Shaping a minibinder for a Sphingomonadales glutathione S-transferase

The starting design is a 66-residue minibinder with three helices, all touching the target, a glutathione S-transferase from Sphingomonadales. The structures and binding effects described here are all computed; none is measured.

Target sequence: MSERPLISAFGWVPDFAKGRVRDLRVRWAFEELGLAYDTKLLDASTPRGEDYVSWQPFDQVPAYRDDEVELFESGAILLYLAEKHGKLLPADPQGRWTAIAWCFAALNSVEPQIFRPTMMRVFHAGEDWSQAASEASKPLARKRYQRLADALGGKDWLAGEFSIADILITTAFKTEDEGLIDEFPALVDYRDRAYARPAYQRALDAQCADFAPTPDQIRGE

Starting binder sequence: RIDFSDVDKFSAEELRELFKEFMQTGGFTLDEAAKLLKALKARGDNPEAQRAAAMLQFLLFTVFQQ

This is the structural model for those sequences.
Amino acid sequence: MSERPLISAFGWVPDFAKGRVRDLRVRWAFEELGLAYDTKLLDASTPRGEDYVSWQPFDQVPAYRDDEVELFESGAILLYLAEKHGKLLPADPQGRWTAIAWCFAALNSVEPQIFRPTMMRVFHAGEDWSQAASEASKPLARKRYQRLADALGGKDWLAGEFSIADILITTAFKTEDEGLIDEFPALVDYRDRAYARPAYQRALDAQCADFAPTPDQIRGE
Amino acid sequence: RIDFSDVDKFSAEELRELFKEFMQTGGFTLDEAAKLLKALKARGDNPEAQRAAAMLQFLLFTVFQQ
């Protein structure tokens, strides 16, 4: 008898983070697969403890568990799900490995660079260097966006058909809050196309439905 | 809804009350949270403001680093 898959998520976040927490990646994959899952709701306002850290070494969300594996890292979780269910990756070898390459690019080459301007501005608000560091990081963020736009070309999806790569890339856009993406109309169209998917809308609704009014009211078990 | 245009002029107690409202409602934009963090850090001689700043910074780190 198998357990239902379990993901970790937050049971409360500030309004500006609603729809931006990375468990959305895994919720979205489950909605695309048409599969049910359970959530373990955690408190974003305080460290989660050693039991959780044994599951997610960086004390982040998401983490994932089923009757076969325990995983952390949204890219690894999405790859596992696509492999397990035979969906969300192109079937042909070239398309499959193109999608996998973009999964690594999303997390290693795109997200860190487009996030850095917002990270410098927000995490270091009040430091004399915060704004200057944010501005200095924008040229590389723009270069990553331009390279991504060029690689997308005229395609609807990075690997030709919708895949986990598109889930990772388009949710990475949520980390950038400086308006830089608006300089790239092809990426705005791509993002909007991805977010128009009914499975995305159901995943977004599911994340938001799990939020309690305050951290003290987070639903347990 | 609090007007953040003058938040840098708020007293330490007003900033603490604003932080309590943030934790109770979550109803701030990212820019408003950043302004609150900046204003709290500017009150470095106030222990309660320092603690609120640390809590806010931890929360911002958590929700963006996820």

Helix 1 rests on target W12, P14 and F16, and helix 2 runs from F16 to the target's 121–127 stretch. Helix 3 makes the broadest contact, spanning the target's 44–47 loop, F16, F115 and F123. Each step makes substitutions in the binder and is compared with the reference, the best design so far.

1. What does L59K/V63I do to helix 3? Binder L59 packs against target W12, P14 and A44, and binder V63 against V13 and A17. Predicted binding is much weaker. K59 gives up its predecessor's contacts for a backbone hydrogen bond to target S45, while I63 shifts to P14. Lost nonpolar packing is the likely cost, though either substitution could be responsible.

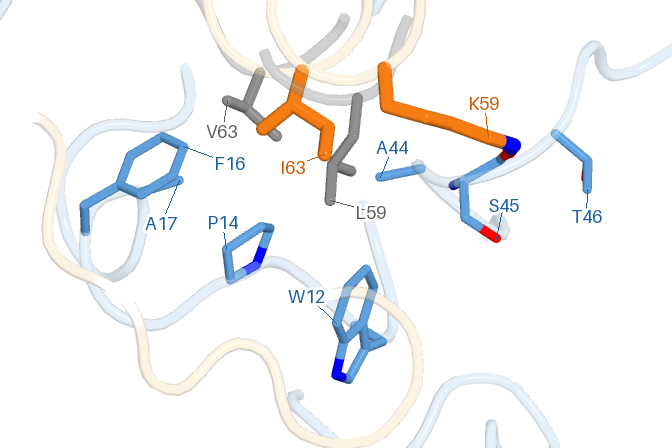
L59K and V63I near target W12, P14, A17 and S45, with old side chains gray, new ones orange and target residues blue. The close-ups each come from a single predicted structure, whose polar contacts are dashed; the description keeps to bonds found in a majority of the models.

2. How does L59F/L60E fare? Beside L59, binder L60 lies against target F16, V122 and F123. The pair is predicted to destabilize the complex severely. F59 keeps the leucine's partners and adds target S45, whereas E60 leaves F16 and V122 to sit among F115, M119 and F123. A carboxylate in such oily surroundings is the likelier problem, but the phenylalanine is not tested alone.

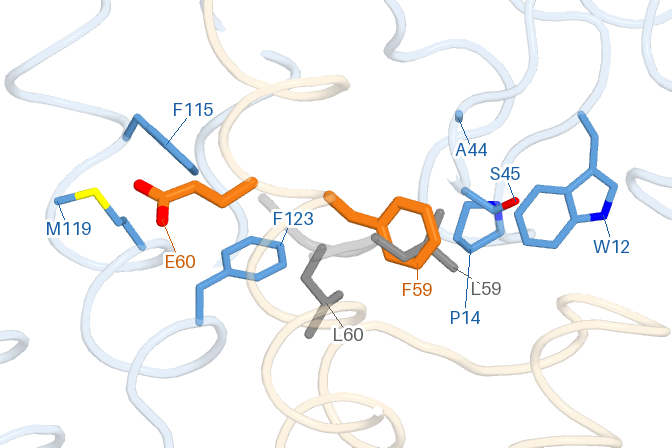
L59F and L60E with target W12, P14, A44, F115, M119 and F123.

3. What follows from F28Y/F61H? Binder F28, in a loop, only grazes target D15 and F16, while binder F61 leans on F123. Computed binding is essentially unchanged, and the starting design remains the reference. Y28 still brushes target F16 and H61 still meets F123, which suggests that these positions can take more polar rings.

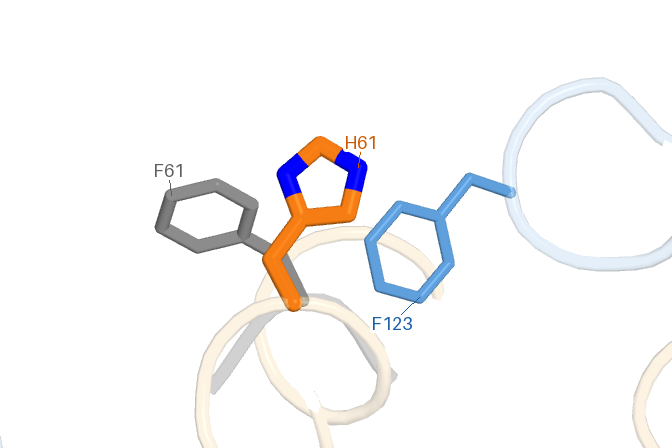
F61H beside target F123.

4. What about F58W/F61L? Binder F58 covers target S45, T46 and P47, and F61 touches F123. Computed binding goes down. W58 trades target T46 for R48, L61 stays on F123, and binder K41 and Q66 lose hydrogen bonds to the target backbone. The larger ring may fit the loop less well, although those bonds also vanish in step 3 without evident cost.

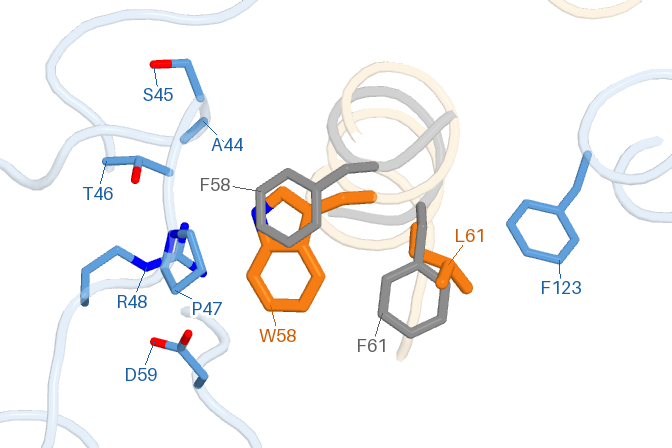
F58W and F61L with target S45, T46, P47, R48 and F123.

5. How does the interface respond to L59I/Q65V? L59 sits on target W12, P14 and A44; binder Q65 touches F123 and hydrogen-bonds through its backbone to target Q60. Predicted binding stays about level, so neither substitution is kept. I59 holds target W12 and P14, exchanging A44 for S45, and V65 retains the backbone bond and adds F115. Isoleucine probably preserves enough of leucine's size and nonpolar character.

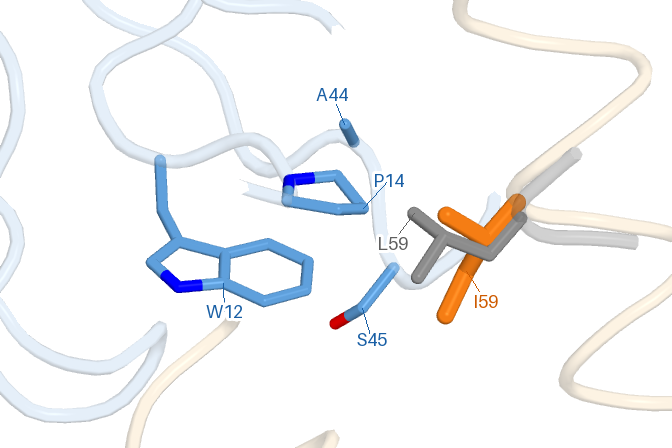
L59I among target W12, P14, A44 and S45.

6. What is the effect of T25V/K38H? Binder T25 lies at the edge of target D15, and K38, in helix 2, rests on A125 and G126. Together the substitutions are predicted to weaken binding. V25 has no lasting target contact, and H38 keeps both of the lysine's partners. These contacts offer no clear explanation.

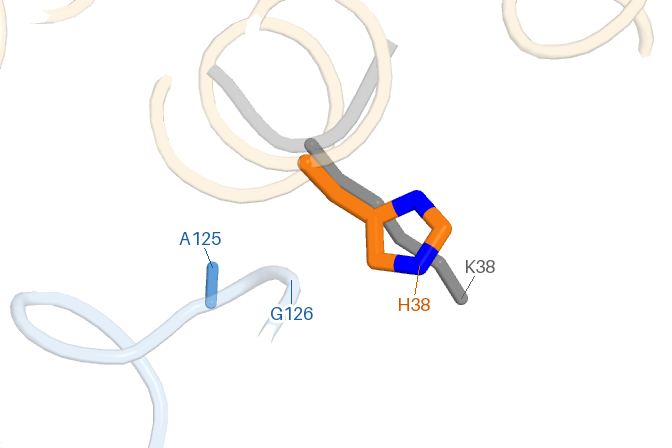
K38H next to target A125 and G126.

7. Where does A33P/F58W lead? Binder A33 touches target F16 from helix 2, and F58 lies along the 45–47 stretch. Predicted binding is weaker. P33 still meets target F16, and W58 gains a hydrogen bond to the backbone of A44, but binder G26 loses its bond to D15. Proline may disturb the helix; tryptophan, now present in two unfavorable pairs, is also suspect.

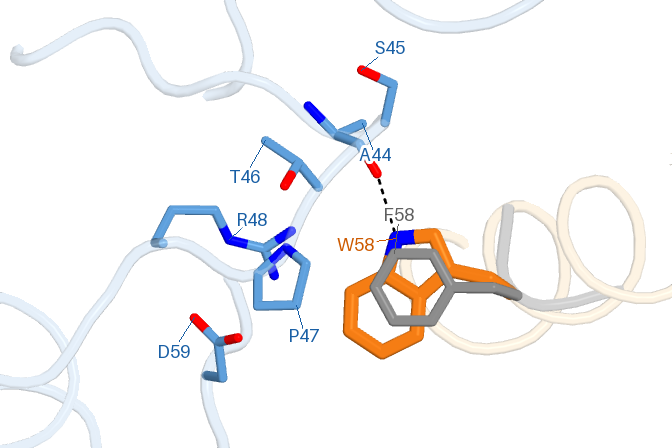
F58W against target A44, S45, T46 and P47.

8. What happens with K38S/F64M? K38 contacts target A125 and G126, while binder F64 packs among F16, R20, F115 and F123, its backbone bonded to target R22. This pair is predicted to stabilize the complex, and the design becomes the reference. S38 touches only target A125. M64 lets go of R20 but keeps the three phenylalanines and the backbone bond, and binder V63 now reaches F16. Flexible methionine may settle into this aromatic cluster more easily than a rigid ring, though serine could share the credit.

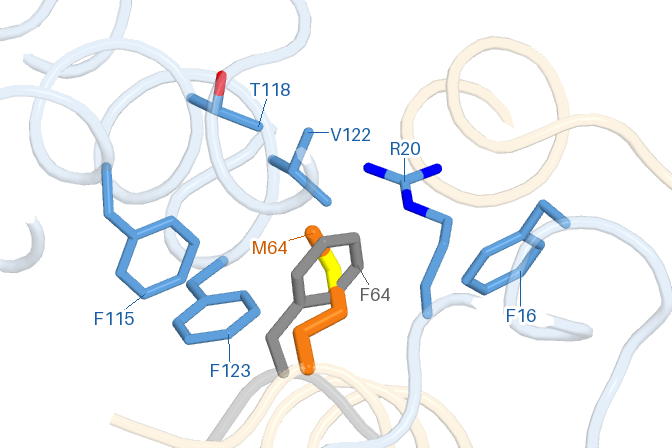
F64M with target F16, R20, F115 and F123.

9. How does F22Y/M64E compare? Binder F22 packs against target P14 and F16, and M64 occupies the aromatic cluster. Computed binding goes down. Y22 retains only target P14, while E64 stays among the phenylalanines and forms a salt bridge with R20. That bridge may not repay the cost of pulling a charge out of water, and the lost contact with F16 may add to the penalty.

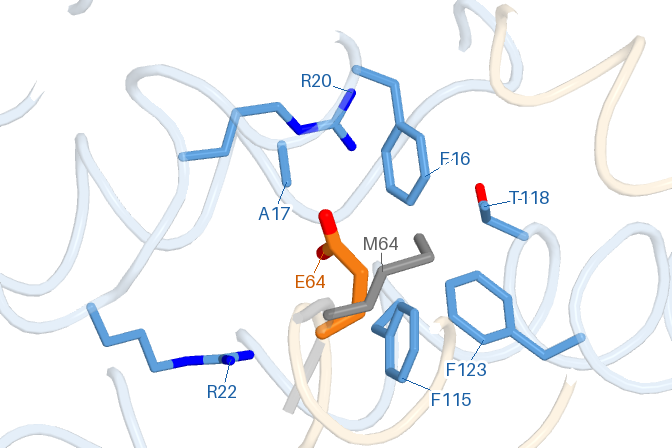
M64E with target F16, R20, R22, F115 and F123.

10. What comes of G26M/T62Q? Binder G26 makes a backbone-to-backbone hydrogen bond with target D15, and binder T62 nestles against F10 and A44. The substitutions are predicted to destabilize the complex. M26 hardly reaches target D15, though binder G27 picks up a bond to it. Q62 hydrogen-bonds to target R48 but leaves F10 and A44. Glutamine may be too long for that spot, and the loop may need glycine's flexibility.

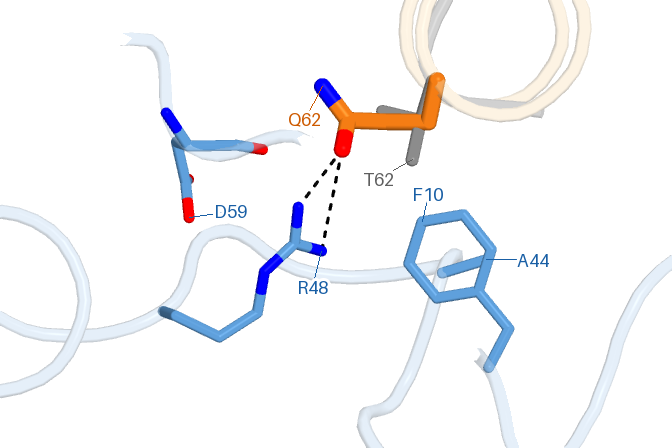
T62Q near target F10, A44 and R48.

11. What does L37E/L59M change? Binder L37 skims target V122, F123 and A125, while L59 keeps its place on W12, P14 and A44. Predicted binding is weaker than the reference's. E37 makes no steady contact, and M59 touches target W12 and S45 but neither P14 nor A44. Methionine plausibly covers this patch less well than a branched side chain, although the new charge at 37 may also matter.

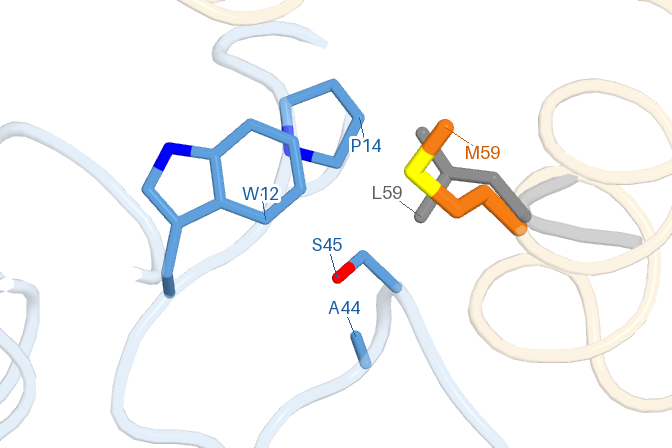
L59M beside target W12, P14, A44 and S45.

12. What happens when T29W/A34L adds bulk? Binder T29 lies just within reach of target F16, and A34 sits on V122. The change is predicted to weaken binding. W29 still only brushes target F16. L34 adds A125, but binder S38 loses its packing there, bonding to the backbone of G126 instead, and binder L30 leaves D177. The extra bulk may nudge helix 2 out of position.

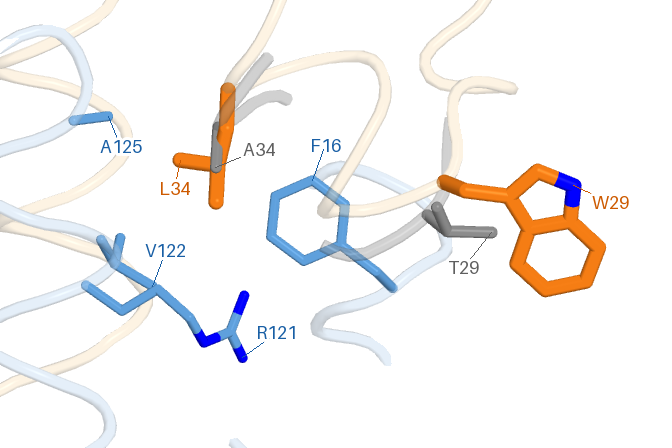
A34L and T29W with target F16, V122 and A125.

13. How does K41E/L60V play out? Binder K41 forms a salt bridge with target E127 and a hydrogen bond to the backbone of A125; L60 contacts F16, V122 and F123. Computed binding hardly moves, and the reference stands. E41 loses both polar interactions and merely grazes target G126, while V60 keeps only F123. The lysine's bonds therefore seem dispensable, and position 60 appears to accept a smaller nonpolar residue.

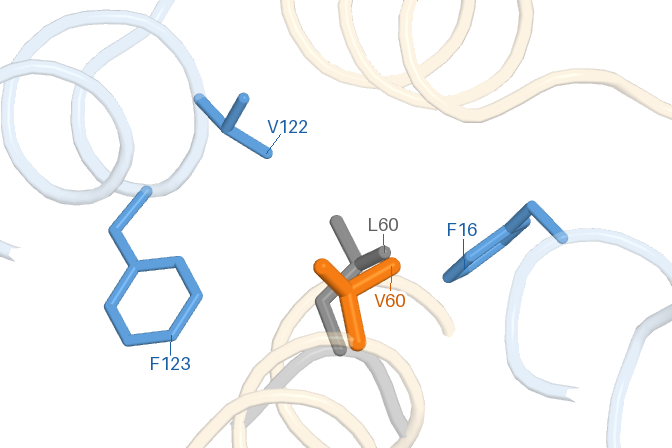
L60V near target F16, V122 and F123.

14. What is the result of Q24H/M64E? Binder Q24 makes faint contact with target P213 and T214, and M64 packs among F16, F115 and F123. Computed binding goes down. H24 settles on target T214, and E64 again pairs with R20, this time without the backbone bond to R22. With step 9, this suggests that the cluster prefers an uncharged side chain even when a salt bridge is available.

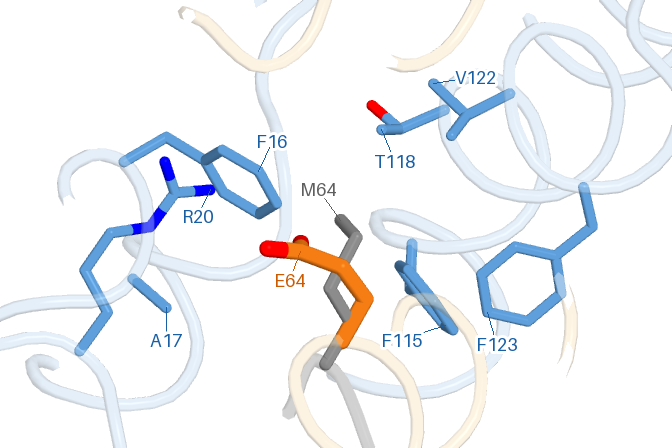
M64E with target F16, R20, F115 and F123.

15. What does R43K/T62S bring? Binder R43, in a loop, has no persistent target contact, and T62 rests against target F10 and A44. Predicted binding is stronger, making this design the reference. K43 also stays clear of the target. S62 keeps both packing partners and adds hydrogen bonds to target R48 and the backbone of A44. Serine probably makes the difference, since it reaches R48 without giving up packing as glutamine did, but it is not tested alone.

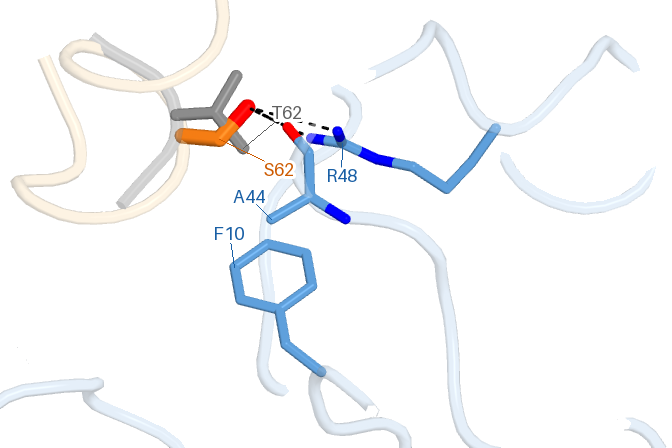
T62S with target F10, A44 and R48.

16. How does F28R/L59D turn out? Binder F28 lightly touches target F16, and L59 now contacts W12, P14, A44 and S45. The pair is predicted to weaken binding. R28 bonds through its backbone to target D15, while binder G26 loses its own bond there. D59 drops target A44 and sets a charge against W12 and P14. As with lysine, this nonpolar patch probably disfavors the charge, though the altered loop may contribute.

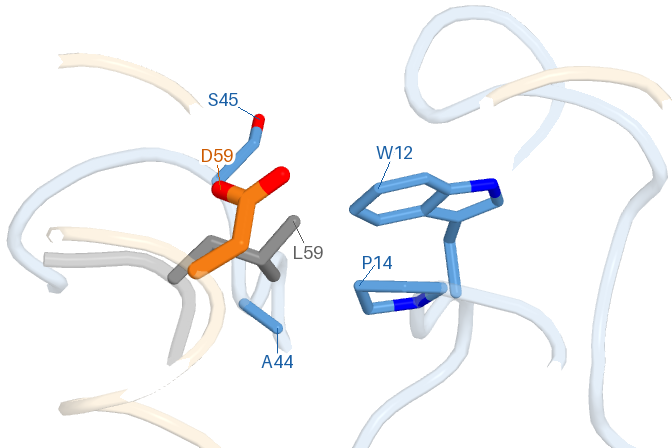
L59D against target W12, P14, A44 and S45.

The best design overall is that of step 15, carrying K38S/R43K/T62S/F64M. Its predicted binding is stronger than the starting design's, and its interface is modelled with confidence.

Final binder sequence: RIDFSDVDKFSAEELRELFKEFMQTGGFTLDEAAKLLSALKAKGDNPEAQRAAAMLQFLLFSVMQQ

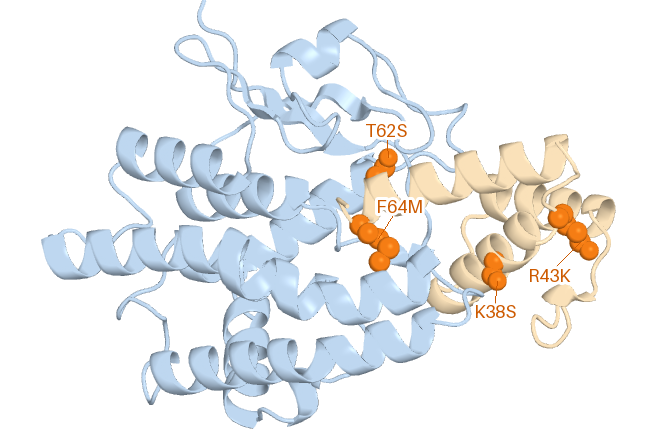
The whole final complex, with the target pale blue, the binder pale orange and the side chains that differ from the start as orange spheres.

What does this target want from a binder? The predictions favor a largely nonpolar helix 3: phenylalanine at 58 on the target's 45–48 loop, leucine or isoleucine at 59 on W12 and P14, leucine or valine at 60 on F123, valine at 63 near V13 and A17, and methionine at 64 against F115 and F123. At 62 they favor a small serine that both packs and hydrogen-bonds. Binder F22, M23, G26, L30, A34 and S38 complete the fit, while 41 and 61 appear more permissive.

The predictions argue against charges at binder positions 59, 60 and 64, tryptophan at 58, a long side chain at 62, and proline or added bulk in helix 2. Because every substitution comes paired with another, these preferences remain inferences. Across the steps, a new hydrogen bond or salt bridge looks most useful when it leaves the nonpolar packing intact and buries no charge.